Mutations in a minibinder against a Phycisphaerae BON domain-containing protein

The target was a BON domain-containing protein from Phycisphaerae, possibly a single domain of it, and the binder was a 76-residue helical minibinder. All structures and effects on binding were computed, and none was tested experimentally.

Target sequence: MSDAGIARASLATHPEADLEDPRVPETIVAAARGIAERTGVEIVDIEWRSRTLAVGVRGPEITAIGLLAELRRSTDRWHRDRGDGPLWQDGDDRRGPGV

Starting binder: SSLLKEIKDLYKKLENIPGSVHKKTRKQLINEFAMYLRVLKDLIKEDKDEAIISARKELKAIKKELLKLKEKEEKQ

The predicted pose of the binder on its target:
Amino acid sequence: MSDAGIARASLATHPEADLEDPRVPETIVAAARGIAERTGVEIVDIEWRSRTLAVGVRGPEITAIGLLAELRRSTDRWHRDRGDGPLWQDGDDRRGPGV
Amino acid sequence: SSLLKEIKDLYKKLENIPGSVHKKTRKQLINEFAMYLRVLKDLIKEDKDEAIISARKELKAIKKELLKLKEKEEKQ
């Protein structure tokens, strides 16, 4: 497996999501790591880039897409259950790197 | 479609494979399989052929690993 064996993808937060509450970005990262542990997916890096969560995983692009799809589903539910509205932008967050 | 049915049938066969303590456990493989299945359902709905081929390849690889685990455990 080459350096290209790392797939990257990102999720952009909804403009009105409040990331100044540090529990929000911390919970999201913890949720991503929990998904990785349950699936055996290897997260190579995970970081906030402004209001976008960027994730790199060891494996094909579909692995990164799958991890982020699961993350979106669980954390959007969590954020809505708090009464805080949508967490992520609509649409194309299942796609490859940052698009 | 027939691809989605094929994958669901494969998932059902894999549910009965006992776990392992090696690289990935049986539970981890099943969870990863379910993750790919959910993504594949969306990709089929959106008719994204290249991503479907990639997802199918990964599901087949997981099936192979789970069958290896089953064979090892049946010898014990």

The site spanned two neighboring parts of the target. One comprised helical E37, R38 and T39 and the loop residues G40 and V41. The other ran from loop residue P60 along a helix bearing I62, T63, I65, G66, L67, E70 and R73. The binder faced them mainly with its second helix (helix 2). Both chains had an R38, distinguished here by chain.

The first candidate carried Q28→L and N31→E in helix 2 of the starting design. Q28 had hydrogen-bonded to the backbone of target E37, and N31 to that of target R38. The pair was predicted to make binding weaker. No reliable pose emerged, possibly because neither replacement could donate a side-chain hydrogen bond.

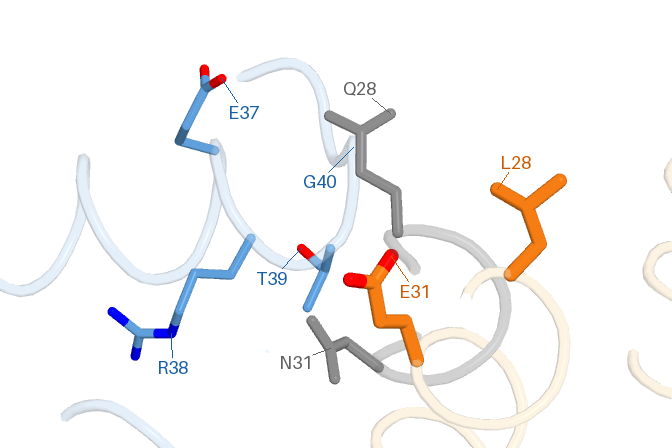
Q28→L and N31→E overlaid on the earlier pose near target E37 to G40, with old side chains gray, new ones orange and target residues blue. Only one of the repeated predictions is pictured each time, with dashes for its possible hydrogen bonds; only those that persist from model to model count as bonds in the text.

The next candidate combined K24→L, R38→K, K48→Y and S54→M. Binder K24 had rested on target G40, and binder R38 had formed a salt bridge with target E70. Loop residue K48 had no steady contact, and S54 in helix 3 grazed target I62. After these mutations, the binder showed a predicted loss in affinity relative to the running best. Its placement was uncertain, leaving the cause unresolved.

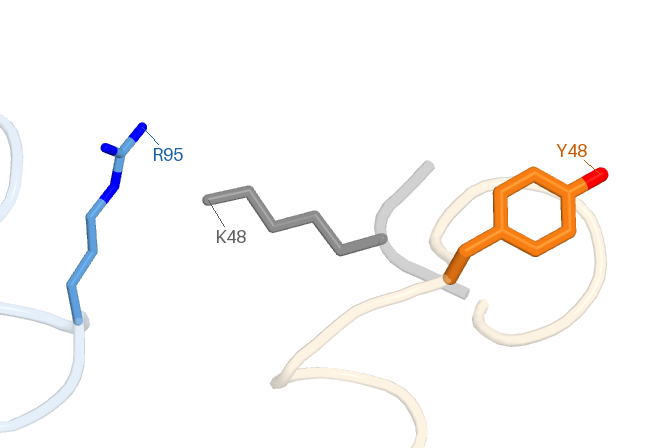
K48→Y overlaid on the earlier pose, with target R95.

Y36→L, R38→L, K48→I and E58→T followed. Binder Y36 in helix 2 had lain against target I62 and hydrogen-bonded to T63, binder R38 had paired with target E70, and E58 in helix 3 had brushed target P60 and I62. Modeled binding was impaired, and no dependable pose was found. Leucines could supply neither the hydrogen bond nor the salt bridge, which may have contributed.

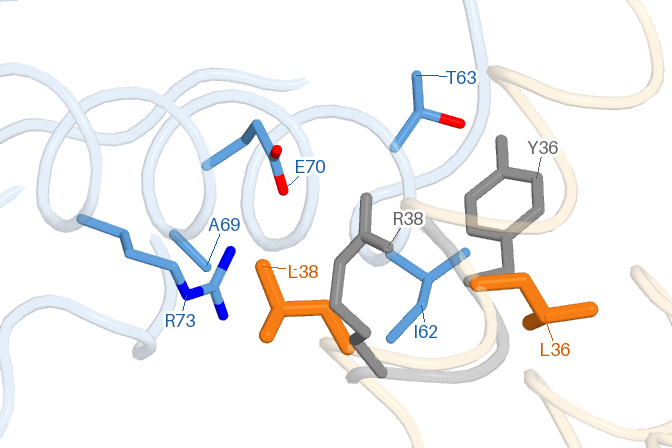
R38→L and Y36→L overlaid on the earlier pose, with target I62, T63, A69, E70 and R73.

Q28→L was then paired with E32→K. Besides its backbone bond, Q28 had packed along target R38 to G40, while E32 in helix 2 only skimmed target T39 and V41. The mutations were predicted to make binding much stronger, and this candidate became the running best. L28 kept the packing without the hydrogen bond, and K32 settled against target T39, although binder K24 and A55 lost their packing. Because Q28→L had also appeared in an unfavorable pair, the lysine was a plausible contributor, but the contacts did not explain so large a gain.

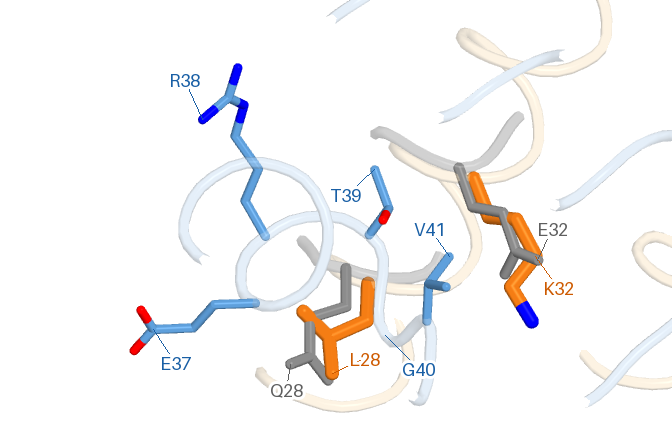
Q28→L and E32→K beside target E37 to V41.

On this background, L28→N and M35→Y were tested. L28 had covered target R38 to G40, and M35, midway along helix 2, had spanned target T39, G66 and E70. The binder showed a large computed loss in affinity and no reliable pose. Glycine leaves a shallow patch on a helix, which may have suited flexible methionine better than a rigid ring, though the asparagine could also have been responsible.

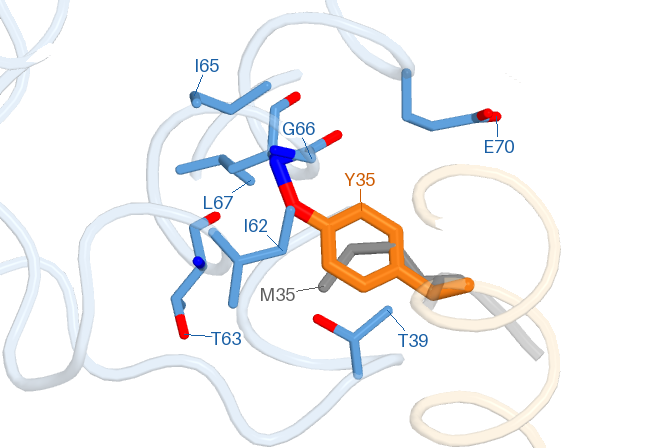
M35→Y with target T39, I62, T63, I65, G66, L67 and E70.

Another candidate carried N31→S, K32→R, R38→S and V39→A, all in helix 2. N31 had bonded to the target R38 backbone, K32 had touched target T39, binder R38 had paired with target E70, and V39 had packed on target I62 and I65. Predicted binding was impaired. R32 gained a hydrogen bond to the target T39 backbone and A39 kept the valine's partners, but both serines made only glancing contact. Their lost polar interactions probably outweighed the new bond.

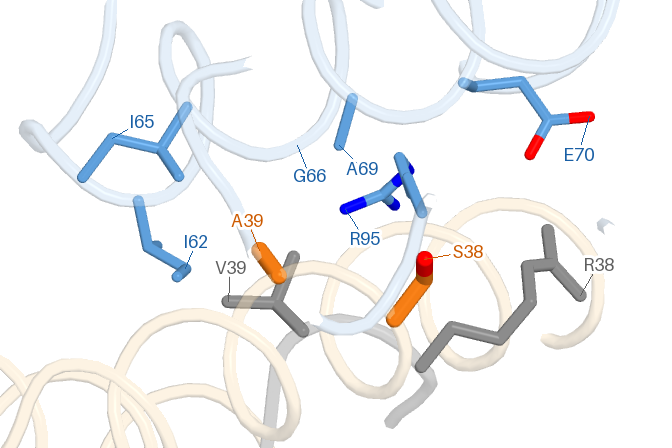
V39→A and R38→S with target I62, I65, G66, A69, E70 and R95.

L28→Y, K32→R, K48→R and E58→K came next. L28 and K32 had both contacted target T39, K48 had lain near the like-charged target R94, and E58 had packed on target P60 and I62. The set was predicted to make binding much weaker. Without a trustworthy pose, crowding by tyrosine and the charge reversal at binder position 58 remained only possible explanations.

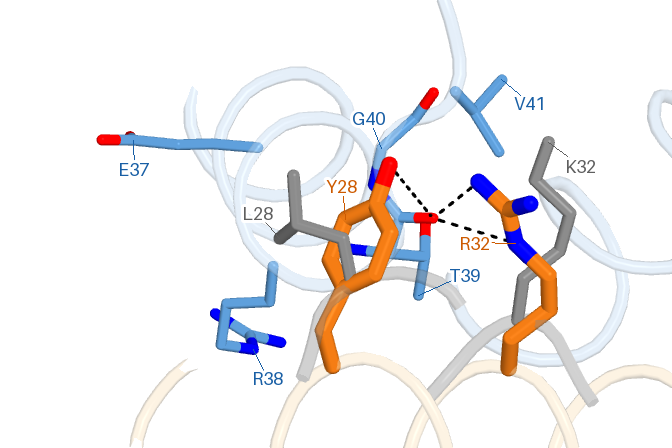
L28→Y and K32→R beside target E37 to V41.

The following candidate combined K32→E, Y36→W, R38→Q and E58→D. These binder residues had engaged target T39, I62 and T63, E70, and P60 and I62, respectively. Computed affinity fell far below that of the running best, and the pose was unresolved. Removing the tyrosine hydroxyl and two positive charges together offered several possible causes.

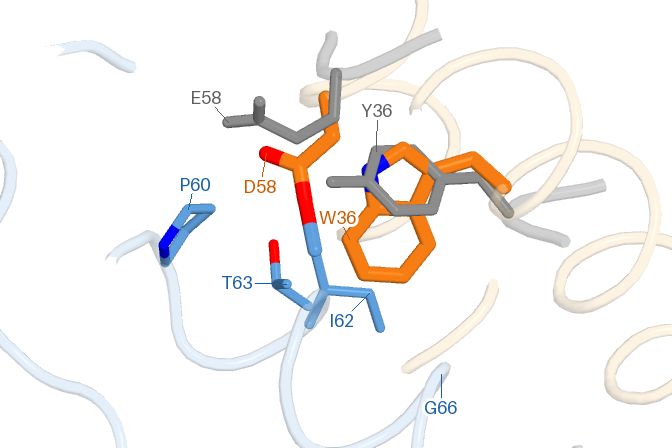
Y36→W and E58→D with target P60, I62, T63 and G66.

L28→M and N31→S altered the residues that packed along target R38 to G40 and bonded to the target R38 backbone, respectively. Modeled binding was impaired. M28 retained only target G40, while S31 packed on target R38 and T39 without a hydrogen bond. Serine was probably too short to replace the amide, and the reduced packing may have added to the loss.

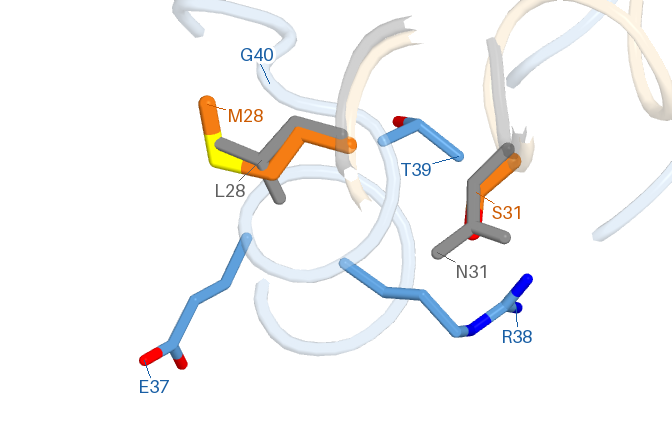
L28→M and N31→S beside target E37 to G40.

L28→Q was next combined with K45→E, E46→K and D47→G. L28 had lain along target R38 to G40, whereas the other three, at the end of helix 2 and in the adjoining loop, had no steady target contact in the running best. The mutations were predicted to make binding stronger, and all were carried forward in the new running best. Q28 recovered its bond to the target E37 backbone, and binder K24 gained a salt bridge with the same residue. These interactions plausibly helped, although indirect effects of the other mutations, still out of contact, could not be excluded.

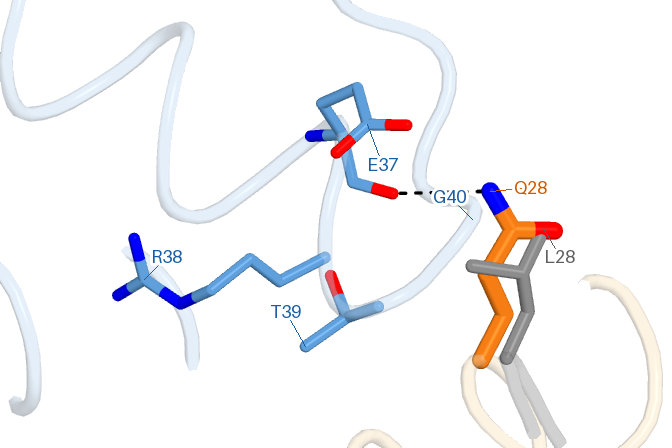
L28→Q beside target E37 to G40.

That design then received K24→R, K32→P, R38→E and E58→R. Binder K24 and R38 had formed salt bridges with target E37 and E70, K32 had grazed target T39 to V41, and E58 had rested on target P60 and I62. The binder showed a large predicted loss in affinity and could not be placed reliably. Proline may have distorted helix 2, and the new glutamate would be expected to repel target E70.

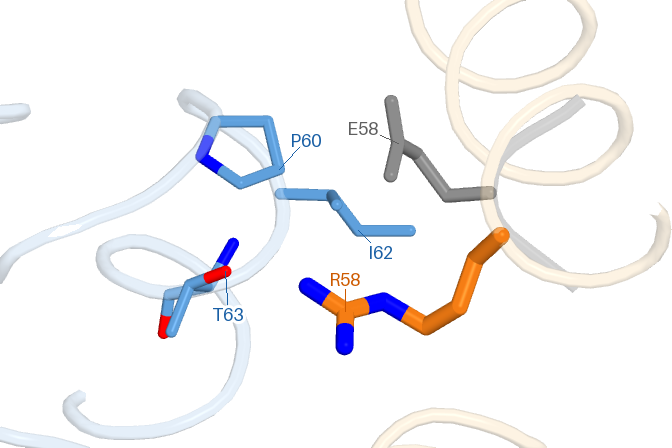
E58→R overlaid on the earlier pose, with target P60, I62 and T63.

Q28→H and N31→F replaced the amides bonded to the backbone of target E37 and R38. Computed binding was impaired. H28 preserved its hydrogen bond, whereas F31 only packed on target R38 and T39. This suggested that added bulk did not compensate for the missing donor at binder position 31.

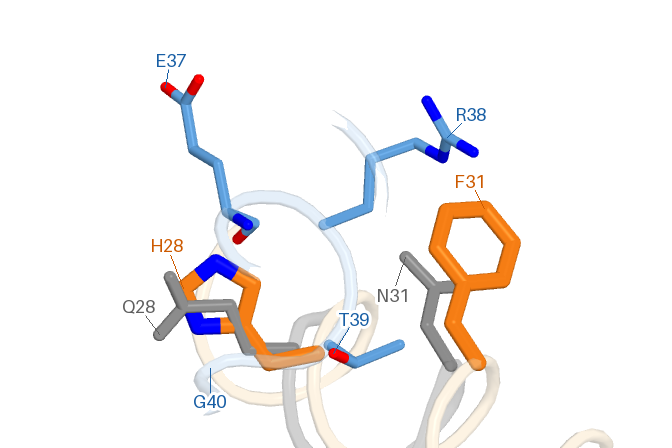
Q28→H and N31→F beside target E37 to G40.

A further candidate carried K24→R, K32→T, M35→H and R38→Y. Binder K24 and R38 had paired with target E37 and E70, K32 had skimmed target T39 to V41, and M35 had packed on target G66 and E70. The set was predicted to make binding much weaker, with no credible pose. A polar ring in place of methionine and the removal of the arginine charge were possible causes.

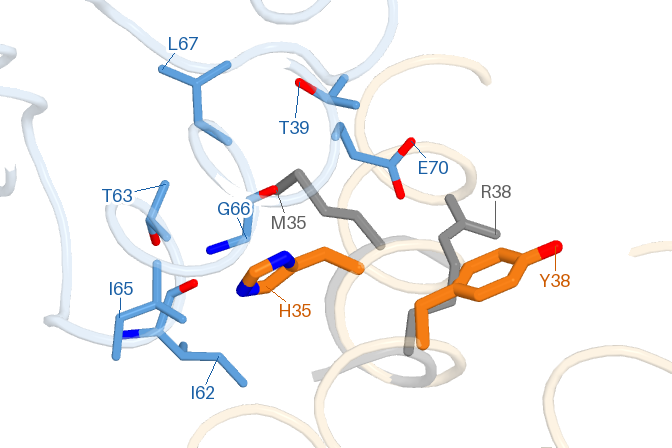
M35→H and R38→Y overlaid on the earlier pose, with target T39, I62, T63, I65 to L67 and E70.

K27→N, Q28→I, K32→P and R38→L all lay in helix 2. K27 and K32 had made marginal contacts around target R38 to V41, Q28 had bonded to target E37, and binder R38 had paired with target E70. Modeled affinity dropped sharply relative to the running best, and the placement was again uncertain. The likely liabilities were a proline within the helix and hydrophobic replacements for polar anchors.

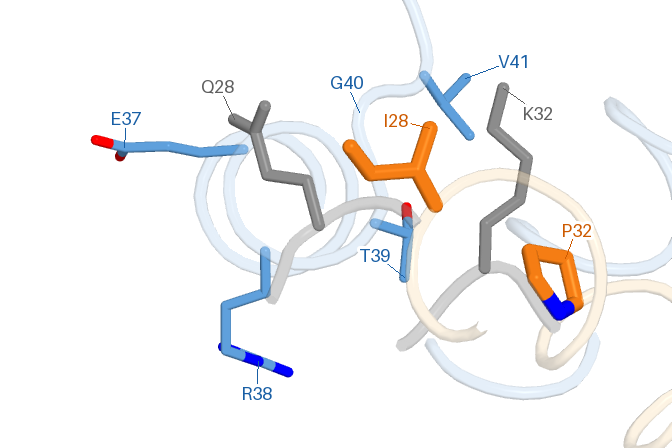
Q28→I and K32→P beside target E37 to V41.

L14→A, N31→A, E50→K and E58→Q were also examined. L14 in helix 1 and E50 in helix 3 had no steady target contact, N31 had bonded to the target R38 backbone, and E58 had packed on target P60 and I62. Predicted binding was impaired. Q58 kept that packing, but A31 touched target T39 without a hydrogen bond. The missing bond was the most evident explanation, though the distant mutations might have affected the fold.

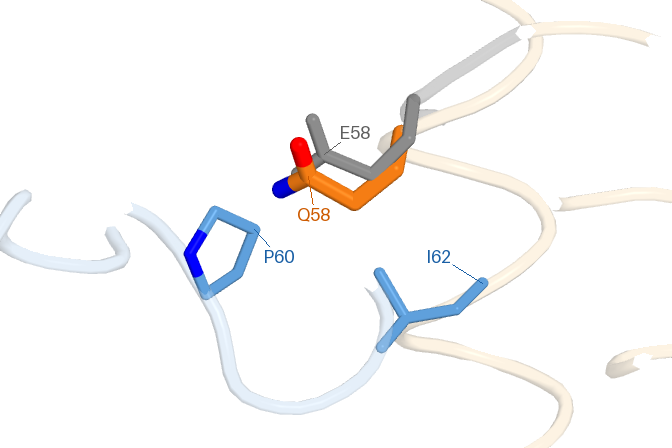
E58→Q with target P60 and I62.

K24→E, K27→F, R38→I and A55→P were introduced together. Binder K24 and R38 had paired with target E37 and E70, while K27 and helix 3 residue A55 had brushed target R38 and I62, respectively. The mutations were predicted to make binding much weaker. E24 lost steady contact, F27 remained marginal, I38 merely packed on target E70, and P55 pressed on target I62. Losing both salt bridges probably mattered, and proline may have strained helix 3.

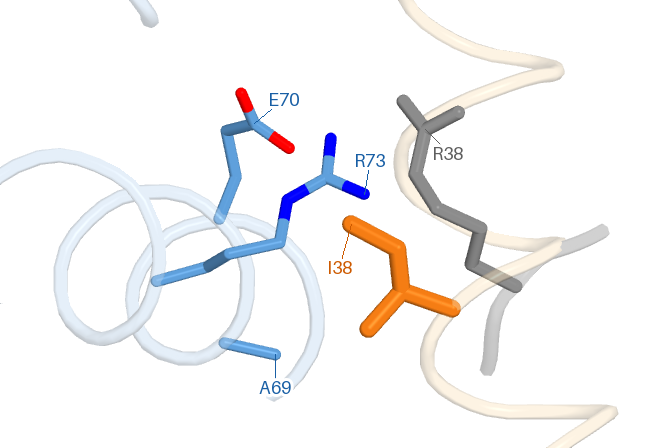
R38→I with target A69, E70 and R73.

The best design overall was the candidate made with L28→Q, K45→E, E46→K and D47→G. It differed from the start by E32→K and the mutations at positions 45 to 47, and it had a confidently modeled interface and much stronger predicted binding.

Final binder: SSLLKEIKDLYKKLENIPGSVHKKTRKQLINKFAMYLRVLKDLIEKGKDEAIISARKELKAIKKELLKLKEKEEKQ

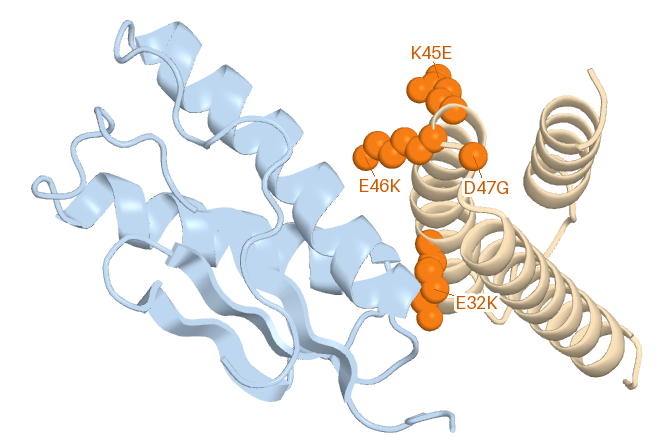
The final complex, with the target pale blue, the binder pale orange and side chains that differ from the start as orange spheres.

The predictions favored a binder helix with hydrophobic packing in the middle and polar anchors on either side. Binder N31 and Q28 supplied amides to the backbone of target R38 and E37. Every candidate replacing N31 fared worse, whereas position 28 also accommodated leucine. Binder K24 and R38 supplied positive charges for target E37 and E70, and candidates replacing R38 consistently lost ground despite its proximity to target R73. Between the anchors, the models favored flexible M35 over target G66, Y36 with its hydroxyl on target T63, and compact V39 against target I62 and I65. Binder E58 packed on target P60 and I62, and both improved designs had lysine at position 32.

Because mutations always came in groups, these preferences remained inferences. The predictions argued against prolines within the binder's helices, rings at position 35, acidic residues at positions 24, 32 and 38, and giving up the hydrogen bond at position 31 for packing alone.